The target was a nuclear transport factor 2 family protein from Bacteroidota.

Target sequence: MKQIKQTIEAFVKGGDTNDKELLDKVVHPAYQNIQDGFFKEKGIYVISKTEYLDLVDKKTFGGSPRTIHYESLEQMGNIAIAKVVLESKYLKFFSTIVSVFESDRWLVISNIPIVEIKEPIA

Starting antibody Fv, each chain numbered sequentially: VH: EVQLVESGGGLVQPGGSLKLSCAASGFTISSSWMNWVRQAPGKGLEWVARIQTILNDYDTYYADSVKDRFTISRDDSKNTAYLQMNNLKTEDTAVYYCARLEPLSGRSYDYWGQGTLVTVSS VL: QTVVTQEPSLTVSPGGTVTLTCGSSTGAVTEDNYANWVQQKPGQAPRGLIGSTNNRFSGTPARFSGSLLGGKAALTLSGVQPEDEAEYYCLLYLNDATVFGGGTKLTVL

A model of the two together, with the target as the first chain:
Amino acid sequence: MKQIKQTIEAFVKGGDTNDKELLDKVVHPAYQNIQDGFFKEKGIYVISKTEYLDLVDKKTFGGSPRTIHYESLEQMGNIAIAKVVLESKYLKFFSTIVSVFESDRWLVISNIPIVEIKEPIA
Amino acid sequence: EVQLVESGGGLVQPGGSLKLSCAASGFTISSSWMNWVRQAPGKGLEWVARIQTILNDYDTYYADSVKDRFTISRDDSKNTAYLQMNNLKTEDTAVYYCARLEPLSGRSYDYWGQGTLVTVSS
Amino acid sequence: QTVVTQEPSLTVSPGGTVTLTCGSSTGAVTEDNYANWVQQKPGQAPRGLIGSTNNRFSGTPARFSGSLLGGKAALTLSGVQPEDEAEYYCLLYLNDATVFGGGTKLTVL
């Protein structure tokens, strides 16, 4: 449980600080971000580890500090499923984050975010 | 039929202020980085400012020549970007262009407005 | 202070081939500088042609191509037309800023 939360928190911090190297350490090679829509287009989008790290590294995505609230965290052997609410200045993320235990460590293998836009701060 | 239309230019004395607007049509600016680029009479293009999306906390970037005097902003609900120019100097005299930057398409400056003239003269 | 350097002027005959270059004072230009090429004709607004080194925008004629060449971004016009006479600006993403070159005036004679 503690190690799983540390992995999830490192995953979130990697995005929030545009830290490709941190993300590389905690994200599984088979990682998929699965989301419904992206601002100007609707539909299901699947984003690989390589694509996500590139988006974060180039500051196209991420860079906003987020608080983490755990709605649930369930471990089933070498698989853990977390439902979290992440909140930044302008956005709220309702994310399902899946982690796996492999080679003596926990790695994030999937993120399924629902993104809610908050009102702009004047 | 993407269009960007600048307005708010005019004649102003040194030390004065102006606010420029860039109204977009044919697309929603919510997923675009919006830029101001200026061109002094008989001179080349000079980048002035950029504002990123809500996914980037609306982060802003400025050329050194305008830092602390100019403020770029956006209102996604009005599909409009702005440039507040304070403490204007004669060297700020230029045609000011609004340009769309598509960060997901390799940071492409693909559409430009017609420009609005700012003249700073006593 | 970062400078982006272009040839001030170039001349090409109609139907000829010309290459414009775009160099950075900070070092070799790479894909991570996202080179863009912009055309501007007298009295007109700028028009984007190419981004991300070699990606032609919609409406950019196929005779325009972008590349990296000898540590610089390059714009090559093959089969130049009289209407290609214009000023061409490159821009590079350097650190957190966009830096324009001084522009190349292309004359078609």

All structures and outcomes here were computed, and none was tested experimentally.

## Step 1: Two heavy-chain loops

The first variant had phenylalanine in place of H:Asp57, valine in place of H:Leu104 and glycine in place of H:Arg107 (H: and L: mark the antibody's heavy and light chains; target residues are unprefixed). The aspartate had hydrogen-bonded to Ser64 and touched Tyr90, the leucine had met Phe38 and Thr60, and the arginine had hydrogen-bonded to Lys58's backbone.

The variant was predicted to bind far less tightly than the starting design, which remained the baseline. It could not be placed reliably, and no single mutation could be blamed.

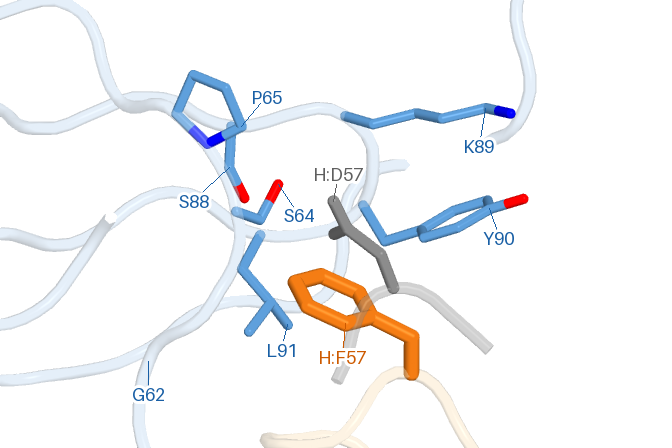
Phenylalanine (orange) in place of H:Asp57 (gray), with target residues including Ser64 and Tyr90 in blue. In every panel, a dashed line is a polar contact in that particular model; the discussion ignores those that don't recur across predictions.

## Step 2: CDR-H1 and CDR-H3

Next came serine in place of H:Thr28, tyrosine in place of H:Leu104 and arginine in place of H:Ser105. H:Thr28 had grazed Lys40, H:Leu104 had met Phe38 and Thr60, and H:Ser105 had lacked a stable partner.

The prediction classed this variant as affinity-enhancing, and it became the baseline. H:Ser28 still grazed Lys40, H:Tyr104 lay against Phe39 and Thr60, and H:Arg105 formed a salt bridge with Glu41, although H:Leu55 left Phe61. Aromatic packing, charge pairing or both may have helped.

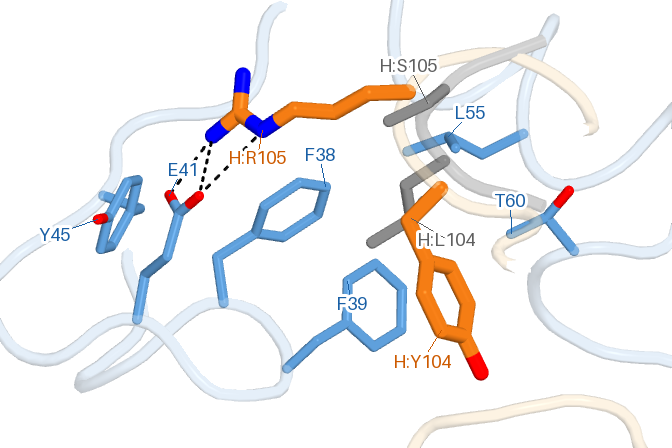
Tyrosine in place of H:Leu104 and arginine in place of H:Ser105, with Phe39, Glu41 and Thr60.

## Step 3: H:Trp33

Lysine was put in place of H:Trp33, which had brushed Lys59 and Thr60. Of the two designs, the baseline was by far the better predicted binder. No dependable complex emerged. Such light contacts hardly explained this; perhaps the ring supported neighbouring loops.

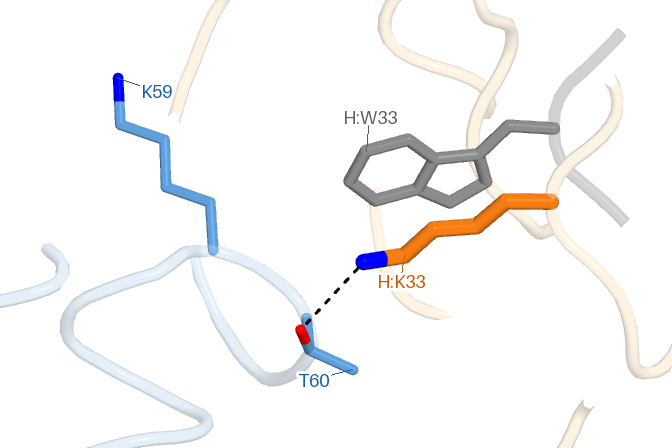
Lysine in place of H:Trp33, with Lys59 and Thr60.

## Step 4: H:Asn56

Aspartate was put in place of H:Asn56, which had hydrogen-bonded to the backbone of Lys59 and Thr60. Predicted engagement with the target faded sharply, leaving the binding geometry uncertain. Aspartate matches asparagine in size but lacks its amide hydrogens, which the backbone carbonyls probably required.

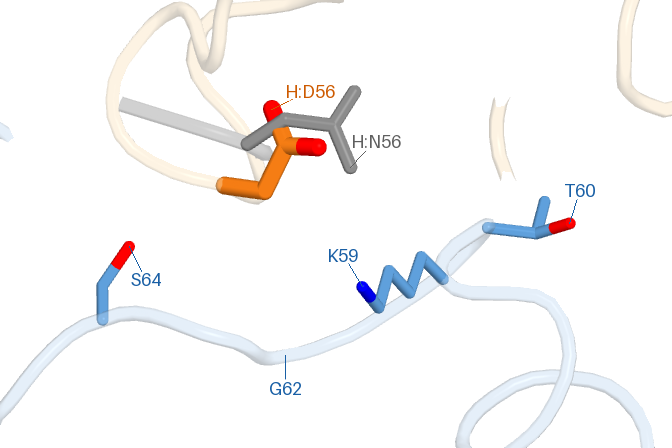
Aspartate in place of H:Asn56, with Lys59 and Thr60.

## Step 5: H:Thr53

Isoleucine went in place of H:Thr53, which had made no lasting target contact. The binder showed a computed gain in affinity, and the mutation was kept.

H:Ile53 rested against Phe39, while H:Leu55 exchanged Phe39 for Phe61 and gained a backbone hydrogen bond to Ser64. H:Trp33 also settled against Lys59. A larger, nonpolar side chain probably suited the aromatic ring and helped seat the loop.

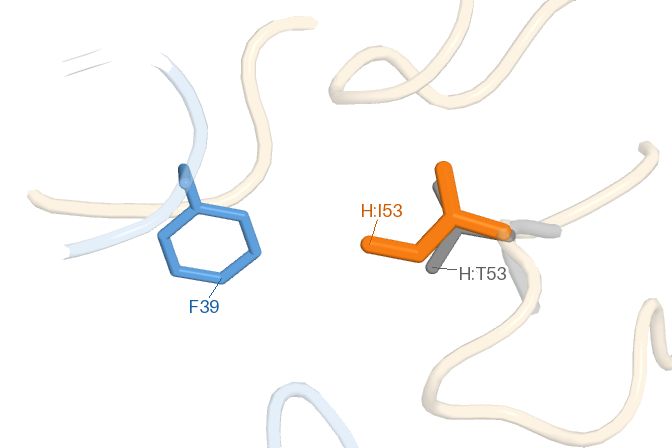
Isoleucine in place of H:Thr53, with Phe39.

## Step 6: H:Asp110

Glutamine in place of H:Asp110, a residue without a regular target partner, was predicted to reduce affinity. Glutamine found no partner either, but H:Asn56 lost its hydrogen bond to Lys59. The effect was presumably indirect, perhaps through loop shape.

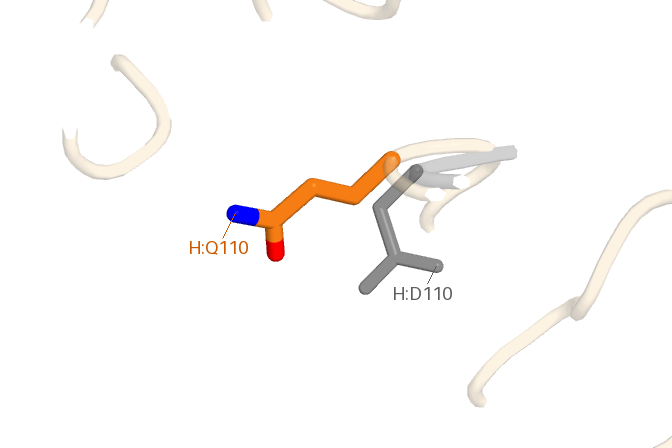
Glutamine in place of H:Asp110, with no target residue close enough to draw.

## Step 7: L:Tyr34

Aspartate was put in place of L:Tyr34, which had leaned on Lys58. The modelled complex was tighter, and this variant became the baseline.

L:Asp34 kept that contact and added a salt bridge to Lys58, while H:Leu55 regained Phe39. The charge pairing apparently outweighed several costs: H:Arg107 lost its hydrogen bond and lay near Lys58's like charge, and packing lapsed between H:Ser31 and Lys40 and between L:Asp32 and Lys58.

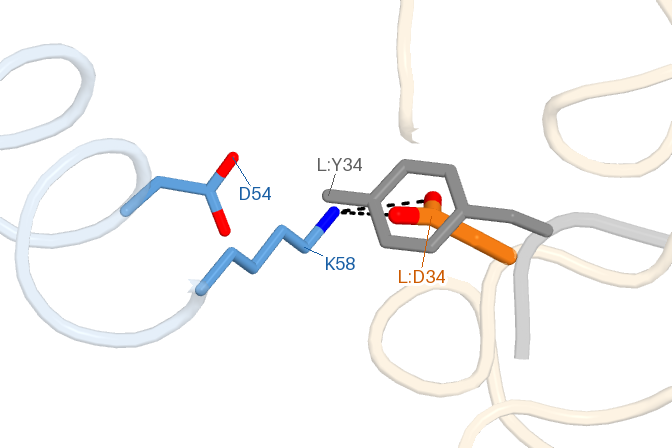
Aspartate in place of L:Tyr34, with Asp54 and Lys58.

## Step 8: Three arginines

Arginine went in place of H:Ser31, H:Asn56 and L:Glu31. Respectively, these had touched Phe39, bonded to the backbone of Lys59 and Thr60, and grazed Lys58. The combination was predicted to be affinity-lowering.

H:Arg31 reached Phe39 and Lys40, and L:Arg31 still grazed Lys58. H:Arg56 hydrogen-bonded to Asn18 and the backbone of Lys59 and Gly62. Losing the Thr60 bond may have mattered, as may the added positive charge.

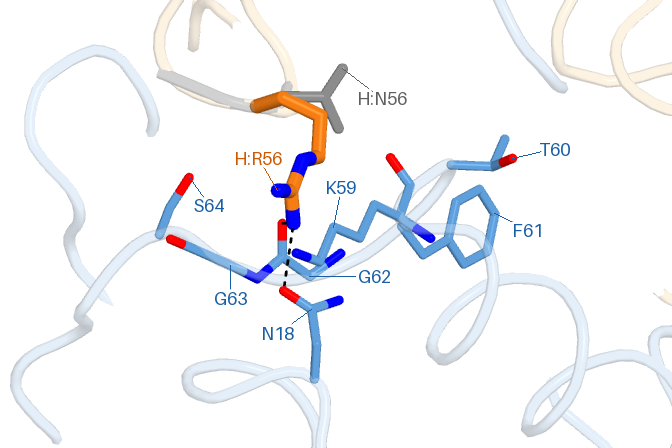
Arginine in place of H:Asn56, with Asn18, Lys59, Thr60 and Gly62.

## Step 9: H:Ser30

Methionine was put in place of H:Ser30, which had no persistent target contact. Neither design was the clearly better predicted binder, so the baseline stood. Methionine also went unpartnered, which probably explained the tolerance.

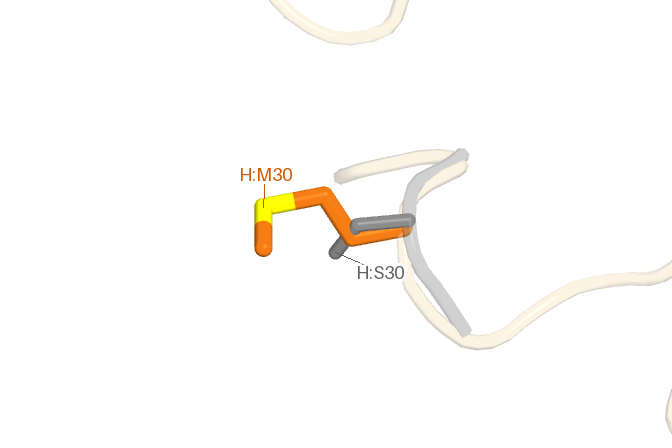
Methionine in place of H:Ser30, with no target residue close enough to draw.

## Step 10: H:Asn56 again

Tryptophan went in place of H:Asn56, the backbone partner of Lys59 and Thr60. Modelled engagement weakened greatly.

The tryptophan hydrogen-bonded to Thr60 and, through its backbone, Ser64, and touched Phe61, Gly62 and Phe93. However, the Lys59 bond vanished, as did H:Pro103's backbone bond to Thr60 and the packing of H:Leu55 against Phe39 and L:Asp34 against Lys58. Its bulk probably unseated the surrounding interface.

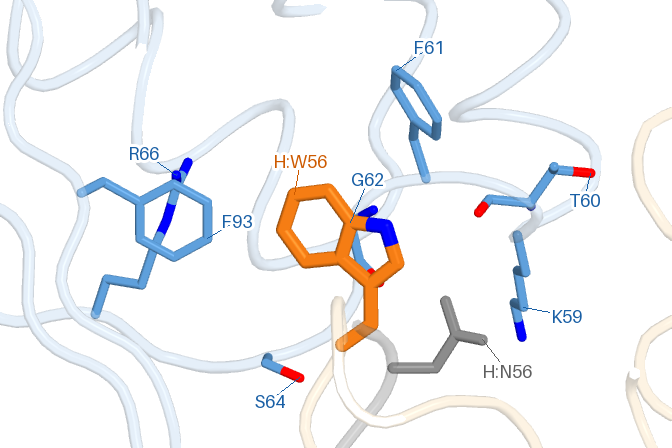
Tryptophan in place of H:Asn56, with Thr60, Phe61 and Phe93.

## Step 11: Three loops

This variant had isoleucine in place of H:Tyr58, glutamine in place of H:Arg107 and tyrosine in place of L:Asp32. The originals had lain, respectively, against Tyr90, against Lys58, and near the like charges of Asp54 and Asp57.

The binder showed a large loss in computed affinity and could not be positioned with certainty. Any relief of charge repulsion was apparently insufficient, but the cause remained unresolved.

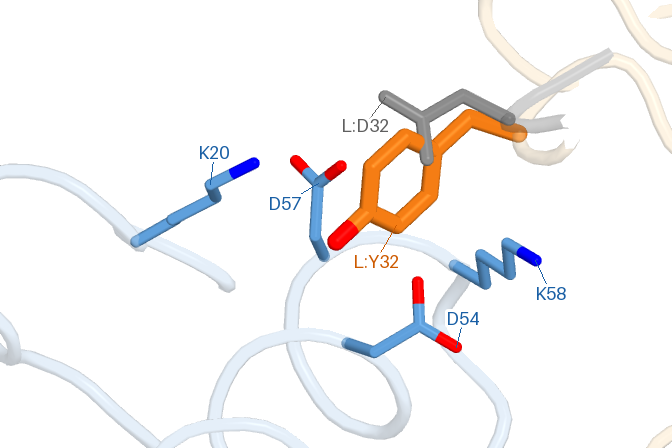
Tyrosine in place of L:Asp32, overlaid on the earlier design's pose, with Asp54, Asp57 and Lys58.

## Step 12: H:Tyr104

Leucine returned in place of H:Tyr104, which by now contacted Phe38, Phe39 and Lys40 and hydrogen-bonded to that lysine. The reversion was predicted to reduce affinity.

Leucine touched Phe38, Phe39 and Phe61 but not Lys40, and H:Pro103 lost its bond to Thr60. This isolated a benefit of tyrosine, plausibly its combination of ring packing and hydrogen bonding.

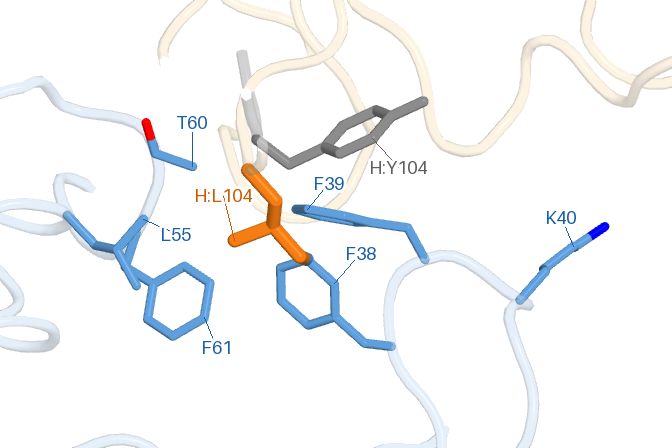
Leucine in place of H:Tyr104, with Phe38, Phe39 and Lys40.

## Step 13: CDR-H3 and CDR-L1

Serine went in place of H:Leu101, alanine in place of H:Arg107 and tyrosine in place of L:Asp34. The leucine had lacked a stable target contact; the others had touched Lys58, the aspartate forming a salt bridge.

Predicted binding was far weaker than the baseline's, with no trustworthy arrangement. Changing two partners of Lys58 may have contributed.

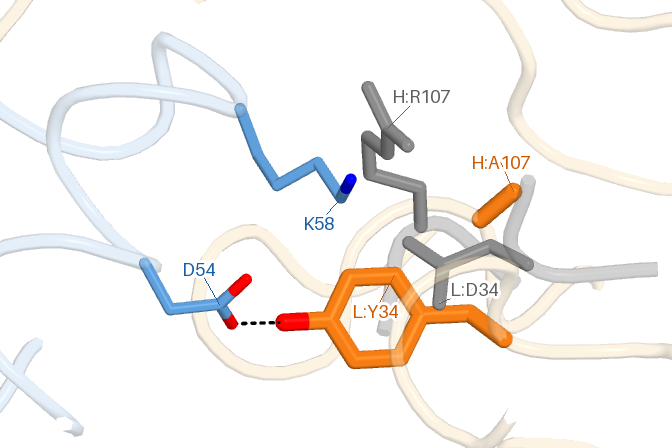
Tyrosine in place of L:Asp34 and alanine in place of H:Arg107, with Asp54 and Lys58.

## Step 14: Around Lys40 and Lys58

Leucine in place of H:Tyr104 was combined with aspartate in place of L:Glu31 and tyrosine in place of L:Asp34. H:Tyr104 had engaged Phe38, Phe39 and Lys40, while L:Glu31 had brushed Lys58 and L:Asp34 had paired with it. The variant was computed to be strongly affinity-lowering.

H:Leu104 kept only the phenylalanines, L:Asp31 had no stable partner, and L:Tyr34 merely grazed Lys58. H:Arg107 and L:Asp32 regained their bonds to Lys58, but H:Asn56 lost its bond to Lys59 and H:Pro103 its bond to Thr60. The larger drop than in step 12 suggested that the light-chain mutations added harm.

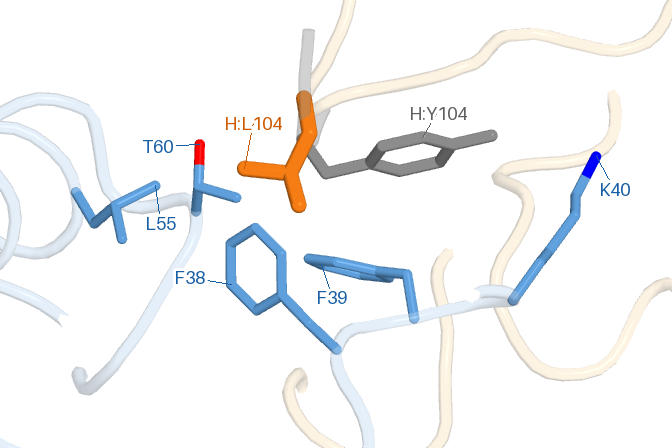
Leucine in place of H:Tyr104, with Phe38, Phe39, Lys40 and Thr60.

## Step 15: All three heavy-chain loops

Arginine went in place of both H:Ser31 and H:Asp57, and tryptophan in place of H:Arg107. These had, respectively, touched Phe39, hydrogen-bonded to Ser64 and rested against Lys58.

Of the two designs, the baseline was expected to bind far better. The variant's placement was unreliable; disrupted bonding to Ser64 was one possible cause.

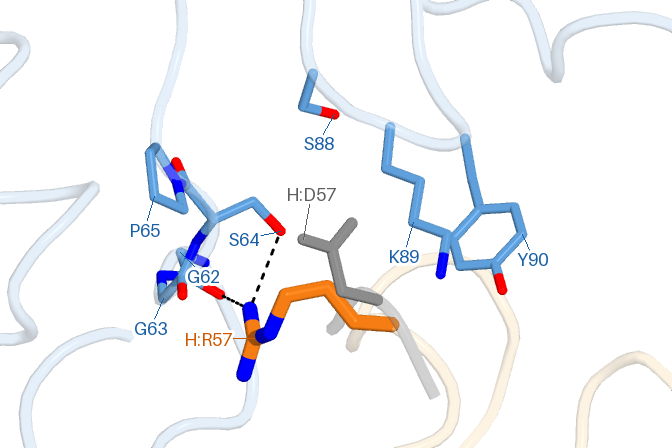
Arginine in place of H:Asp57, with Ser64 and Tyr90.

## Step 16: Across both chains

This variant had methionine in place of H:Ile54, glutamine in place of H:Arg107 and arginine in place of L:Asp96. H:Ile54 had nestled against Tyr90, Leu91 and Ile117, H:Arg107 had touched Lys58, and L:Asp96 had formed a salt bridge with Lys59.

Predicted engagement fell steeply, and no credible complex emerged. Charge reversal beside Lys59 was a plausible cause, though it was not tested alone.

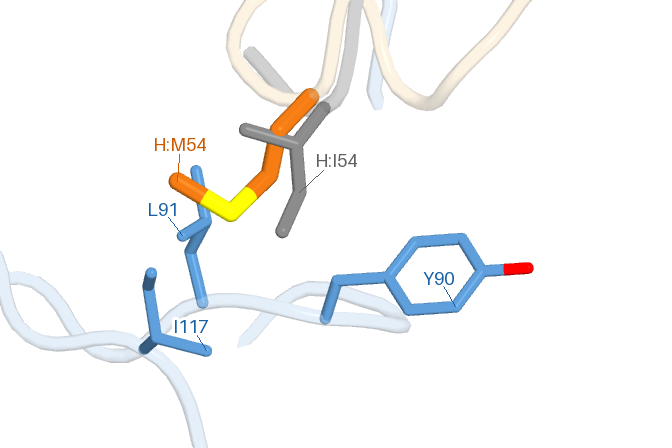
Methionine in place of H:Ile54, overlaid on the earlier design's pose, with Tyr90, Leu91 and Ile117.

## The resulting design

The best design came from step 7 and carried H:Ser28, H:Ile53, H:Tyr104, H:Arg105 and L:Asp34. It was predicted to bind far better than the starting antibody, through a confidently modelled interface.

Final sequence: VH: EVQLVESGGGLVQPGGSLKLSCAASGFSISSSWMNWVRQAPGKGLEWVARIQIILNDYDTYYADSVKDRFTISRDDSKNTAYLQMNNLKTEDTAVYYCARLEPYRGRSYDYWGQGTLVTVSS VL: QTVVTQEPSLTVSPGGTVTLTCGSSTGAVTEDNDANWVQQKPGQAPRGLIGSTNNRFSGTPARFSGSLLGGKAALTLSGVQPEDEAEYYCLLYLNDATVFGGGTKLTVL

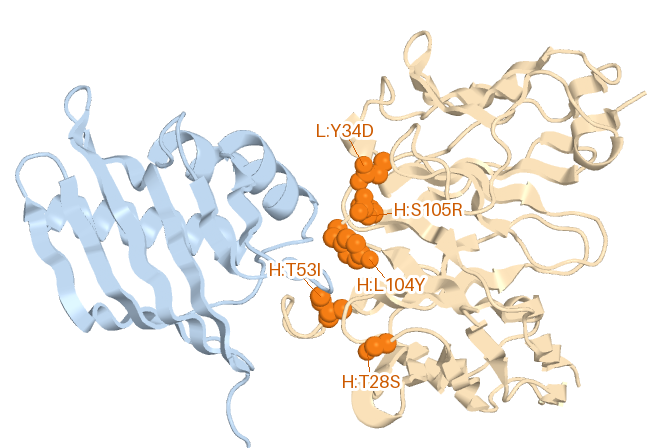
The final complex, with the target pale blue, the binder pale orange and the mutated side chains as orange spheres.

The predictions favored nonpolar or aromatic side chains around Phe38, Phe39 and Phe61, supplied by H:Ile53, H:Leu55 and H:Tyr104. They also favored a compact hydrogen-bond donor, H:Asn56, against the backbone of Lys59 and Thr60, and an acid, L:Asp34, beside Lys58.

Other contacts were never tested singly: H:Ile54 and H:Tyr58 covered the hydrophobic patch around Tyr90, H:Asp57 bonded to Ser64, and the acids H:Glu102 and L:Asp96 paired with Lys40 and Lys59, respectively.

The predictions argued against charge or bulk in place of H:Asn56, lysine in place of H:Trp33, leucine in place of H:Tyr104 and glutamine in place of H:Asp110. Every variant lacking H:Arg107 also fared far worse, so keeping it appeared prudent, although other mutations always accompanied its loss.